Designing a nanobody against a mixed helical surface

The target here is a DUF2267 domain-containing protein from the Patescibacteria group, and the binder is a nanobody. The chosen site lies mostly on helices, and its chemistry is mixed: greasy patches sit among acidic and basic side chains. A binder has to bury its own greasy groups against the former while matching charge with charge at the latter, and a side chain that suits one spot may be a poor fit a few residues away. The candidates below were tried one after another, each a change to the working design of the moment. All structures and outcomes are computed, and no experiment has checked them.

Target sequence: MMTTEERLRFIVTKVEQSPLPDPEKLKLYTAMREGIKACVMPVLLKNMSKEQLDRLNTHLDEVTPEKFVELVTSALRTPDVYTDMDELLGQVLDSYEKTLQEYHIID

Starting binder sequence: EVQLQESGGGLVQAGGSLRLSCAASGRTSSIFAVGWFRQAPGKEREFVAEILWSVGRAYYADSVKGRFTISRDNAKNTVYLQMNSLKPEDTAVYYCAAWGLYLLDYGYWGQGTQVTVSS

The predicted pose of the binder on its target:
Amino acid sequence: MMTTEERLRFIVTKVEQSPLPDPEKLKLYTAMREGIKACVMPVLLKNMSKEQLDRLNTHLDEVTPEKFVELVTSALRTPDVYTDMDELLGQVLDSYEKTLQEYHIID
Amino acid sequence: EVQLQESGGGLVQAGGSLRLSCAASGRTSSIFAVGWFRQAPGKEREFVAEILWSVGRAYYADSVKGRFTISRDNAKNTVYLQMNSLKPEDTAVYYCAAWGLYLLDYGYWGQGTQVTVSS
């Protein structure tokens, strides 16, 4: 059974191997990346603790980009957050796979 | 966790070349893409180039197209940025970064390497 990471790499590989023109490949990669970003943010916000949210809101001038990434990464290590994230990303990948099947890029 | 270490920065004359390296270690199987970014003093960090880890497809900022080439060596878990025809405006700290599947953007960052292009 493929993990979400393995599914993503499989999709990217099949798109790259396909006869699609390079501009169309770029559109697919861009759309996939944007869909993943759109999926990630709501899950992170939903699962951030009140303390984490308060720290972010009340100390914005003290939050460096590195600190922000650290907060996000810490939230992702929580098993419930990872499971929610993986489920939503799976649905995004289901949609991309359906499109690729329609174009006969994958079975 | 993914750890990234840049190397290859330095001082170079305008028109010259440098090759930056980014060695990745740790959970490298989770990497979707590796990119190079740069930040000049007083400016926002900007995208330079990106390579998709599994397939090697590369993308470039307009300002570096034709001059810079990103590549990878999967055996060494290393990404390179070949910088040719360097200009003083390329002077910056260059960072490599990795985008993992579950991050909003690039979430793993190296410490940076200074590139200085003198006229």

Binder residues are numbered straight along the chain, not by an antibody scheme. In the starting model, the binder's R27 and R57 paired with acids on the target, its E50 paired with the target's R33, and the CDR3 loop supplied mostly greasy contacts.

The first candidate was Y102E, in CDR3. In terms of binding the target, the replacement presumably made the binder inferior to the working design, which stayed as it was. Y102 had lain against the target's L76, Y82, M85 and L89 and hydrogen-bonded to D86. With E102, the model no longer settled on a reliable arrangement. A likely reason is that glutamate brings a negative charge to a greasy pocket that already has an acid, D86, at hand.

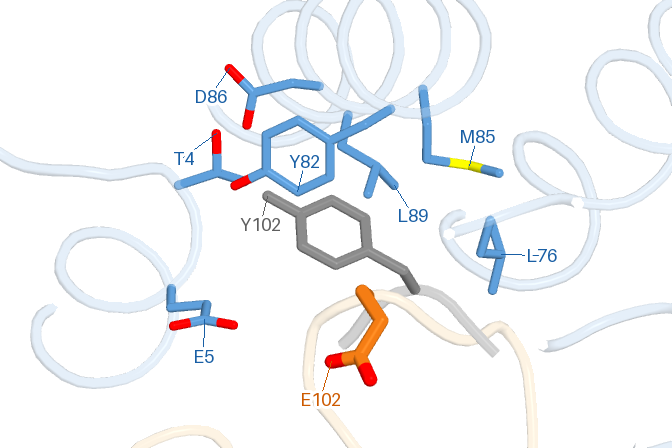
Close-up of Y102E laid onto the earlier design's pose, with the old side chain in gray, the new one in orange and target residues T4, E5, L76, Y82, M85, D86 and L89 in blue. These views use one predicted model apiece and draw its polar contacts as dashes; only those that persist from model to model count as bonds in the text.

Next came L103V, the neighboring CDR3 position. Once L103V was in the sequence, affinity was predicted to be higher, so V103 was carried forward. L103 had made only slight contact with the target's T73, whereas V103 rested against it properly. Next door, L104 gained contact with V72, while Y102 lost its contact with L76. The smaller valine perhaps suits this spot better.

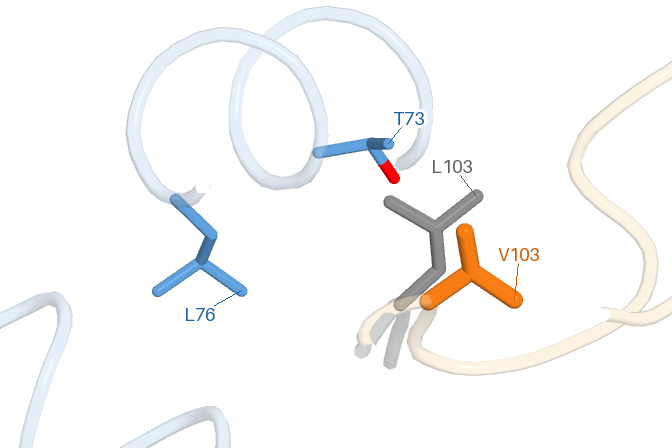
Close-up of L103V, with target residues T73 and L76.

The candidate after that was Y106P, further along CDR3. The Y106P variant probably binds much less strongly, and the working design was kept. Y106 had only grazed the target's V69, so lost contact there can hardly account for so large a predicted drop. Proline restricts the backbone, which may have disturbed the loop; the model gave no dependable placement for it.

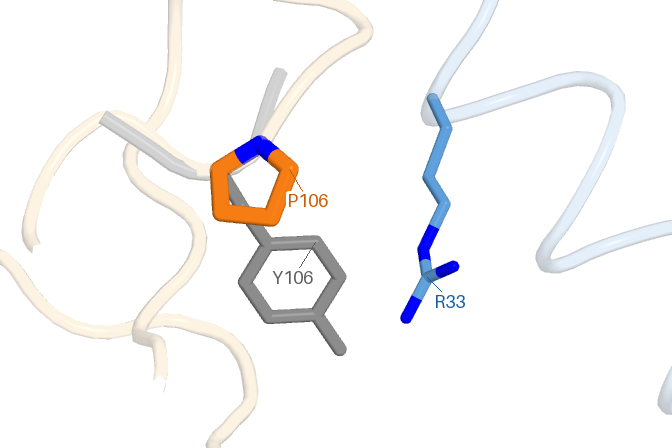
Close-up of Y106P laid onto the earlier design's pose, with target residue R33.

Y102V returned to the tyrosine at the center of CDR3. When introduced into this binder, it was predicted to impair binding to the target severely, and it was dropped. Y102 was touching the target's Y82, M85 and L89 and hydrogen-bonding to D86. Valine has neither the aromatic ring nor the hydroxyl, so it probably could not replace either kind of contact, and the modelled complex lost its clear binding mode.

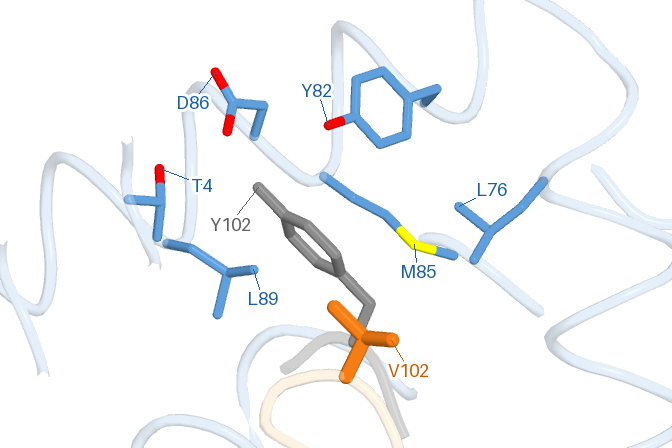
Close-up of Y102V, with target residues T4, L76, Y82, M85, D86 and L89.

The next replacement was L104M, also in CDR3. If I had to sum up its predicted effect in a word, it'd be better, and M104 joined the working design. L104 had rested on the target's V40, M41 and V72; M104 kept V40 and reached K37 instead of the other two. Elsewhere, S29 gained a hydrogen bond to E5 and Y102 recovered its contact with L76. Methionine's long, flexible side chain may adapt more easily to this mixed patch.

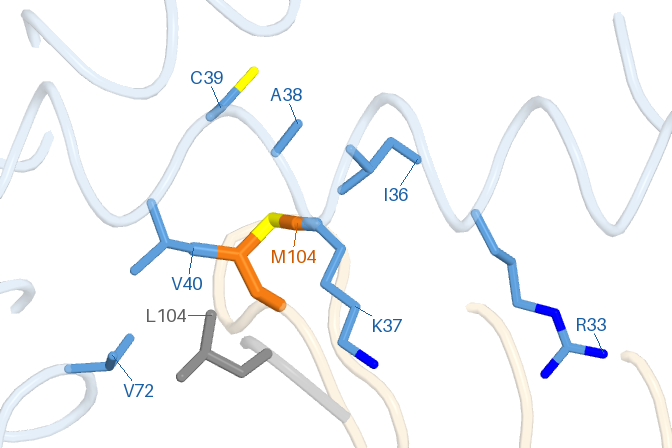
Close-up of L104M, with target residues R33, I36, K37, A38, C39, V40 and V72.

Y106F then removed a single hydroxyl group from CDR3. In the Y106F variant, the interaction with the target was predicted to be weakened, so Y106 stayed. The tyrosine had only brushed the target's V69, and the phenylalanine made no lasting contact. S29 also lost its hydrogen bond to E5, and Y102 its contact with D86. The hydroxyl seems to matter, but the contacts at this position don't show how.

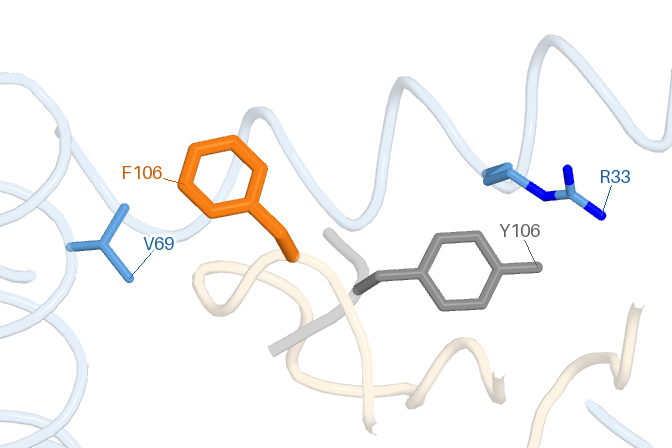
Close-up of Y106F, with target residues R33 and V69.

The candidate Y102W swapped one aromatic side chain for a larger one. In terms of binding the target, it presumably made the binder inferior to the working design, and Y102 was retained. Tyrosine had touched the target's L76, Y82, M85, D86 and L89, with a hydrogen bond to D86. Tryptophan kept only L89 from that set, adding contact and a hydrogen bond with E5. Nearby contacts shifted too, with M104 trading K37 for R33. The bulkier ring system probably did not fit where tyrosine had.

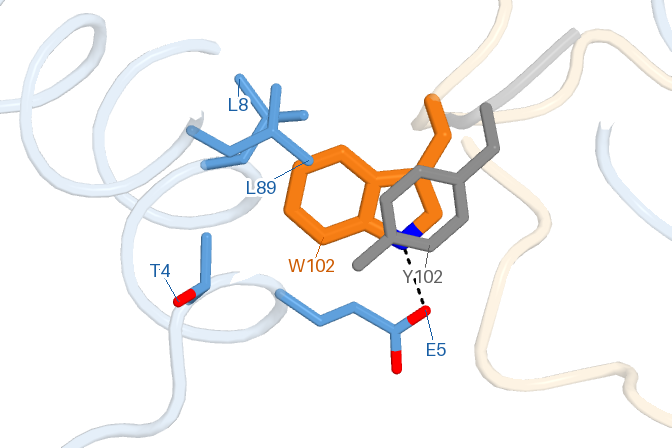
Close-up of Y102W, the old binder laid onto the new pose, with target residues T4, E5, L8 and L89.

Attention moved to CDR1 with F32V. Once F32V was in the sequence, affinity was predicted to be much lower, and the replacement was not kept. F32 had covered the target's L8, V12 and M32 and touched R33. Valine is greasy too, but much smaller and without a ring, so it probably left this surface poorly filled. The model found no convincing arrangement for it.

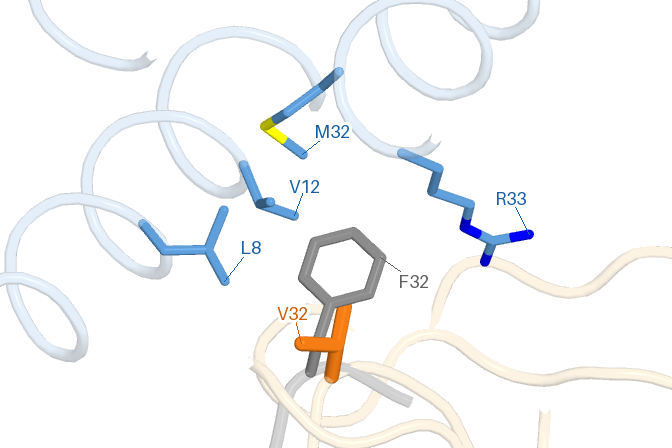
Close-up of F32V, with target residues L8, V12, M32 and R33.

E50W changed a charged CDR2 residue. The E50W variant probably binds far less strongly, and E50 remained. The glutamate had formed a salt bridge with the target's R33. Tryptophan is large and uncharged, so it could not make that pairing, which may be why the predicted interface lost its definition.

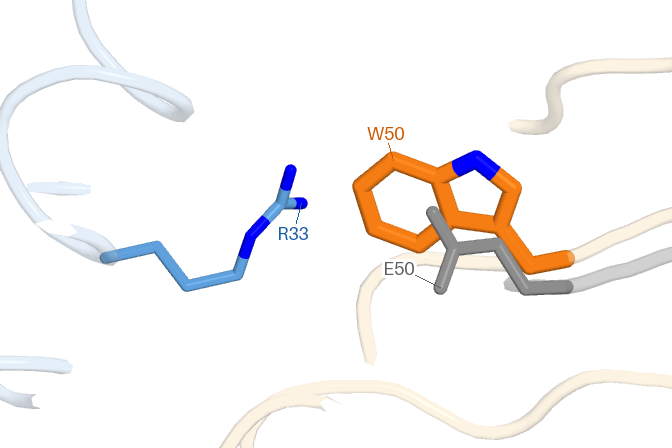
Close-up of E50W, with target residue R33.

The next candidate, W99E, put a charge into CDR3. When introduced into this binder, it was predicted to improve binding to the target, and E99 was carried forward. W99 had rested against the target's R33; E99 formed a salt bridge with it, so opposite charges plausibly suit this spot better than a large ring. M104 also reached R33, D105 touched K37 and S30 touched E5, while the framework residue R45 lost its salt bridge with E66.

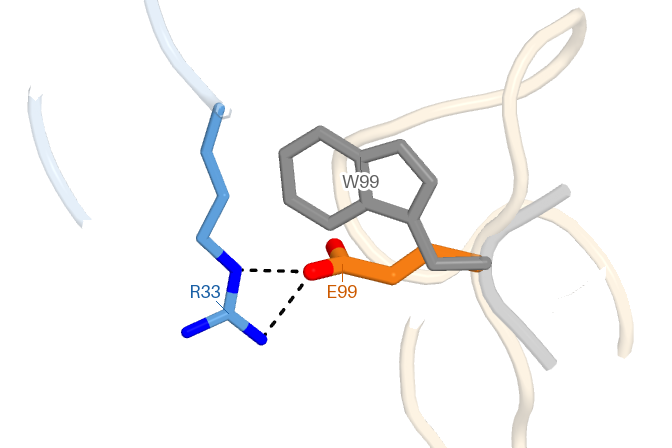
Close-up of W99E, with target residue R33.

L101I only moved a methyl branch on a greasy CDR3 side chain. If I had to sum up its predicted effect in a word, it'd be better, and I101 entered the working design. The contacts don't explain why: L101 had touched the target's T4, E5, L8, I36 and L89, whereas I101 touched only E5 and L8, and S30 lost its contact with E5. Isoleucine's different shape may suit the loop, but that is a guess.

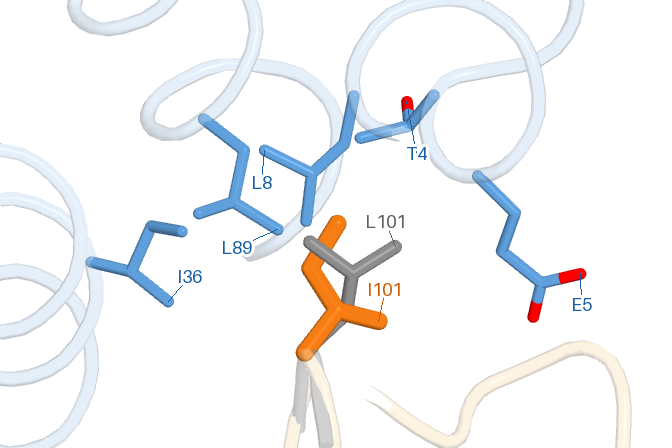
Close-up of L101I, with target residues T4, E5, L8, I36 and L89.

In CDR2, the candidate was Y59F. In the Y59F variant, the interaction with the target was predicted to be preserved, and with nothing gained the working design kept Y59. Both side chains lay against the target's L26. Since the ring was common to both, the tyrosine's hydroxyl appears to contribute little here.

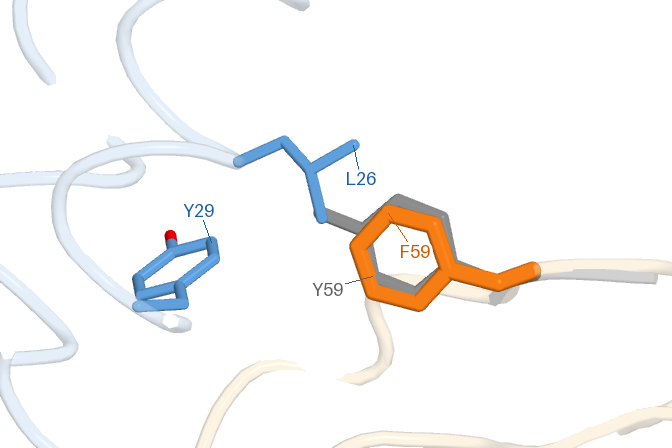
Close-up of Y59F, with target residues L26 and Y29.

S30K placed a positive charge in CDR1. In terms of binding the target, it presumably made the binder about on par with the working design, so S30 was kept. S30 had barely met the target's E5, while K30 formed a salt bridge with it and a hydrogen bond to Y82. Yet R27 lost its own salt bridge with E5, and D105 its contact with K37. One basic residue seems to have taken over another's partner, leaving little net gain.

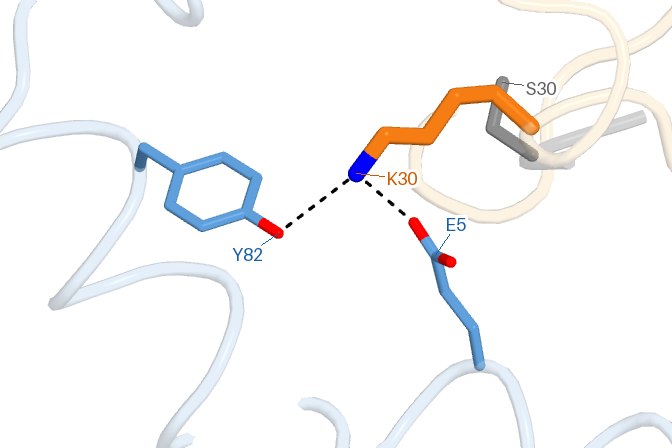
Close-up of S30K, with target residues E5 and Y82.

E99K reversed the charge at position 99. Once E99K was in the sequence, affinity was predicted to be much lower, and E99 stayed. The glutamate had paired with the target's R33. Lysine would set positive charge against positive charge, which likely explains why the model could not hold a trustworthy interface.

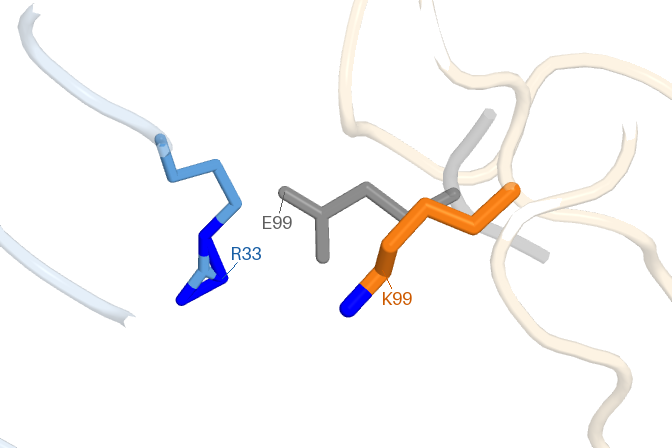
Close-up of E99K, with target residue R33.

I101P revisited the greasy position beside Y102. The I101P variant probably binds far less strongly, so the isoleucine was kept. I101 had touched the target's E5 and L8; P101 touched L8 and L89. With greasy contact still present, its loss is not the obvious cause. Proline's rigid backbone may suit this part of CDR3 badly.

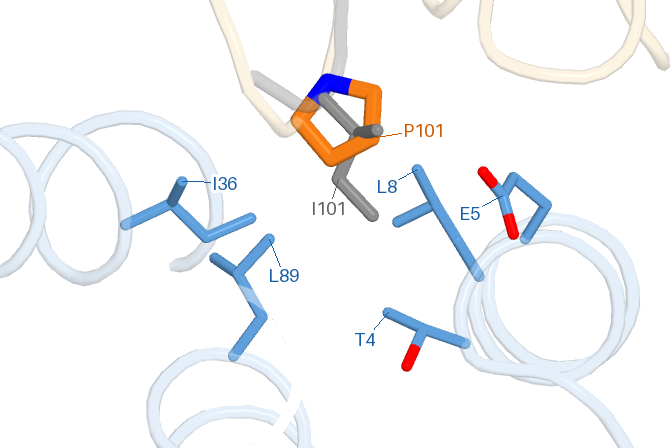
Close-up of I101P, with target residues T4, E5, L8, I36 and L89.

L52F enlarged a greasy CDR2 side chain. When introduced into this binder, it was predicted to have almost no effect on binding to the target, and L52 remained. Leucine and phenylalanine both lay against the target's Y29, which apparently accepts either greasy shape.

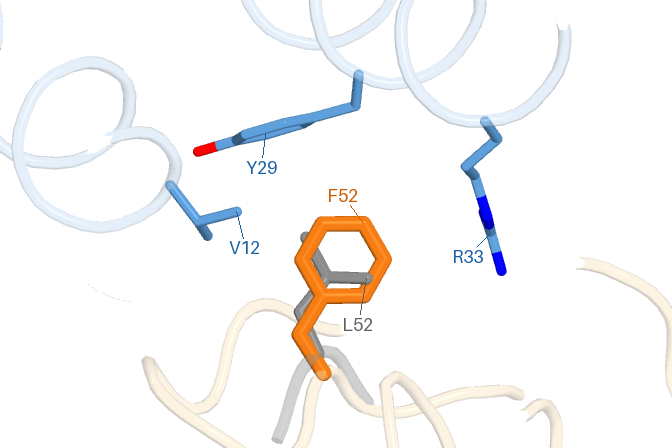
Close-up of L52F, with target residues V12, Y29 and R33.

G100S gave a small side chain to a CDR3 residue that had none. If I had to sum up its predicted effect in a word, it'd be better, and S100 was carried forward. G100 had made no stable contact with the target, and S100 only skimmed L76. The clearer changes were next to it: Y102 gained contact and a hydrogen bond with E5, and V103 reached L44. Serine is less flexible than glycine, which may have steadied the loop.

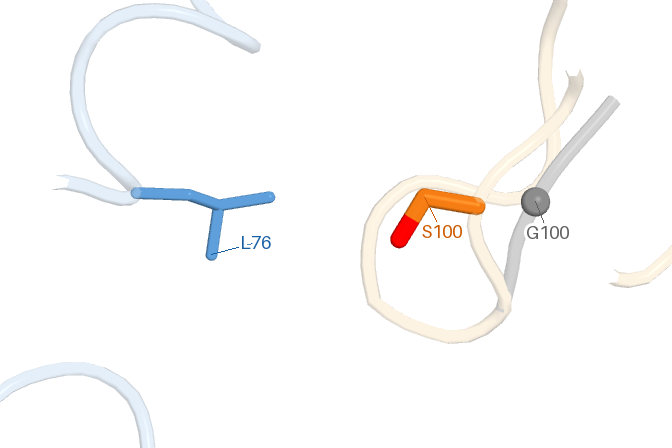
Close-up of G100S, with target residue L76.

S30R brought arginine to CDR1. In the S30R variant, the interaction with the target was predicted to be weakened, so S30 was retained. R30 touched the target's E5 and Y82 and formed a salt bridge with E5. In exchange, R27 lost its salt bridge with E5 and its contact with Y82, and Y102 lost its hydrogen bond to E5. The new charge seems to have competed for an acid already in use.

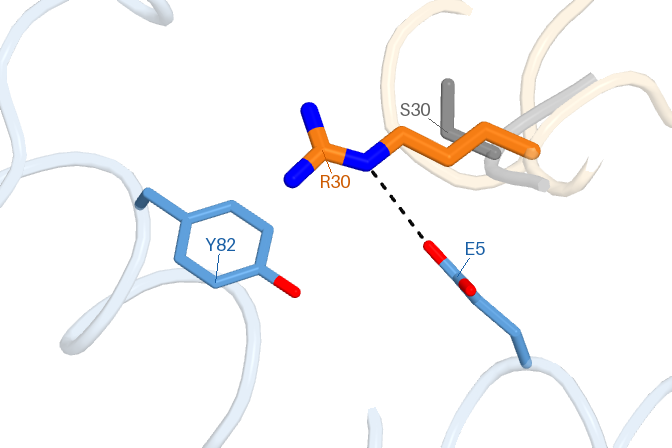
Close-up of S30R, with target residues E5 and Y82.

That left the design carrying W99E, G100S, L101I, L103V and L104M as the best overall, with predicted binding far better than the starting binder's.

Final binder sequence: EVQLQESGGGLVQAGGSLRLSCAASGRTSSIFAVGWFRQAPGKEREFVAEILWSVGRAYYADSVKGRFTISRDNAKNTVYLQMNSLKPEDTAVYYCAAESIYVMDYGYWGQGTQVTVSS

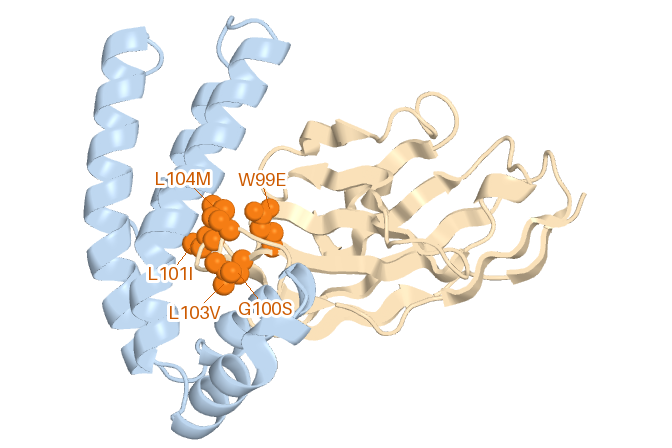
The whole final complex, with the target in pale blue, the binder in pale orange and the side chains that differ from the start as orange spheres.

What does this target want from a binder? The predictions favor an acid at positions 50 and 99, both facing the target's R33. Tryptophan did worse than glutamate at each, and lysine at 99 was worse still than the glutamate it replaced. Position 102 calls for tyrosine, whose ring meets L76, Y82, M85 and L89 while its polar side reaches E5 and D86; an acid, a small greasy residue and a larger aromatic all fell short. Position 32 wants a broad aromatic over L8 and V12, not a small valine.

Around Y102, the models favor isoleucine at 101, valine at 103 and methionine at 104, though the reason for isoleucine is unclear. Serine was favored over glycine at 100. Proline is best avoided at 101 and 106, and Y106 is worth keeping even though its direct contacts are slight.

In CDR2, position 59 needs a ring against L26 but not necessarily a hydroxyl, and position 52 accepts leucine or phenylalanine against Y29. R57, never varied, pairs with E16 and D22 in the final model and looks worth preserving. Finally, R27 already serves E5, so a second basic residue at position 30 is expected to add nothing and may do harm. A new charge helps most when its partner isn't already taken, though E50 and E99 show that R33 can apparently satisfy two.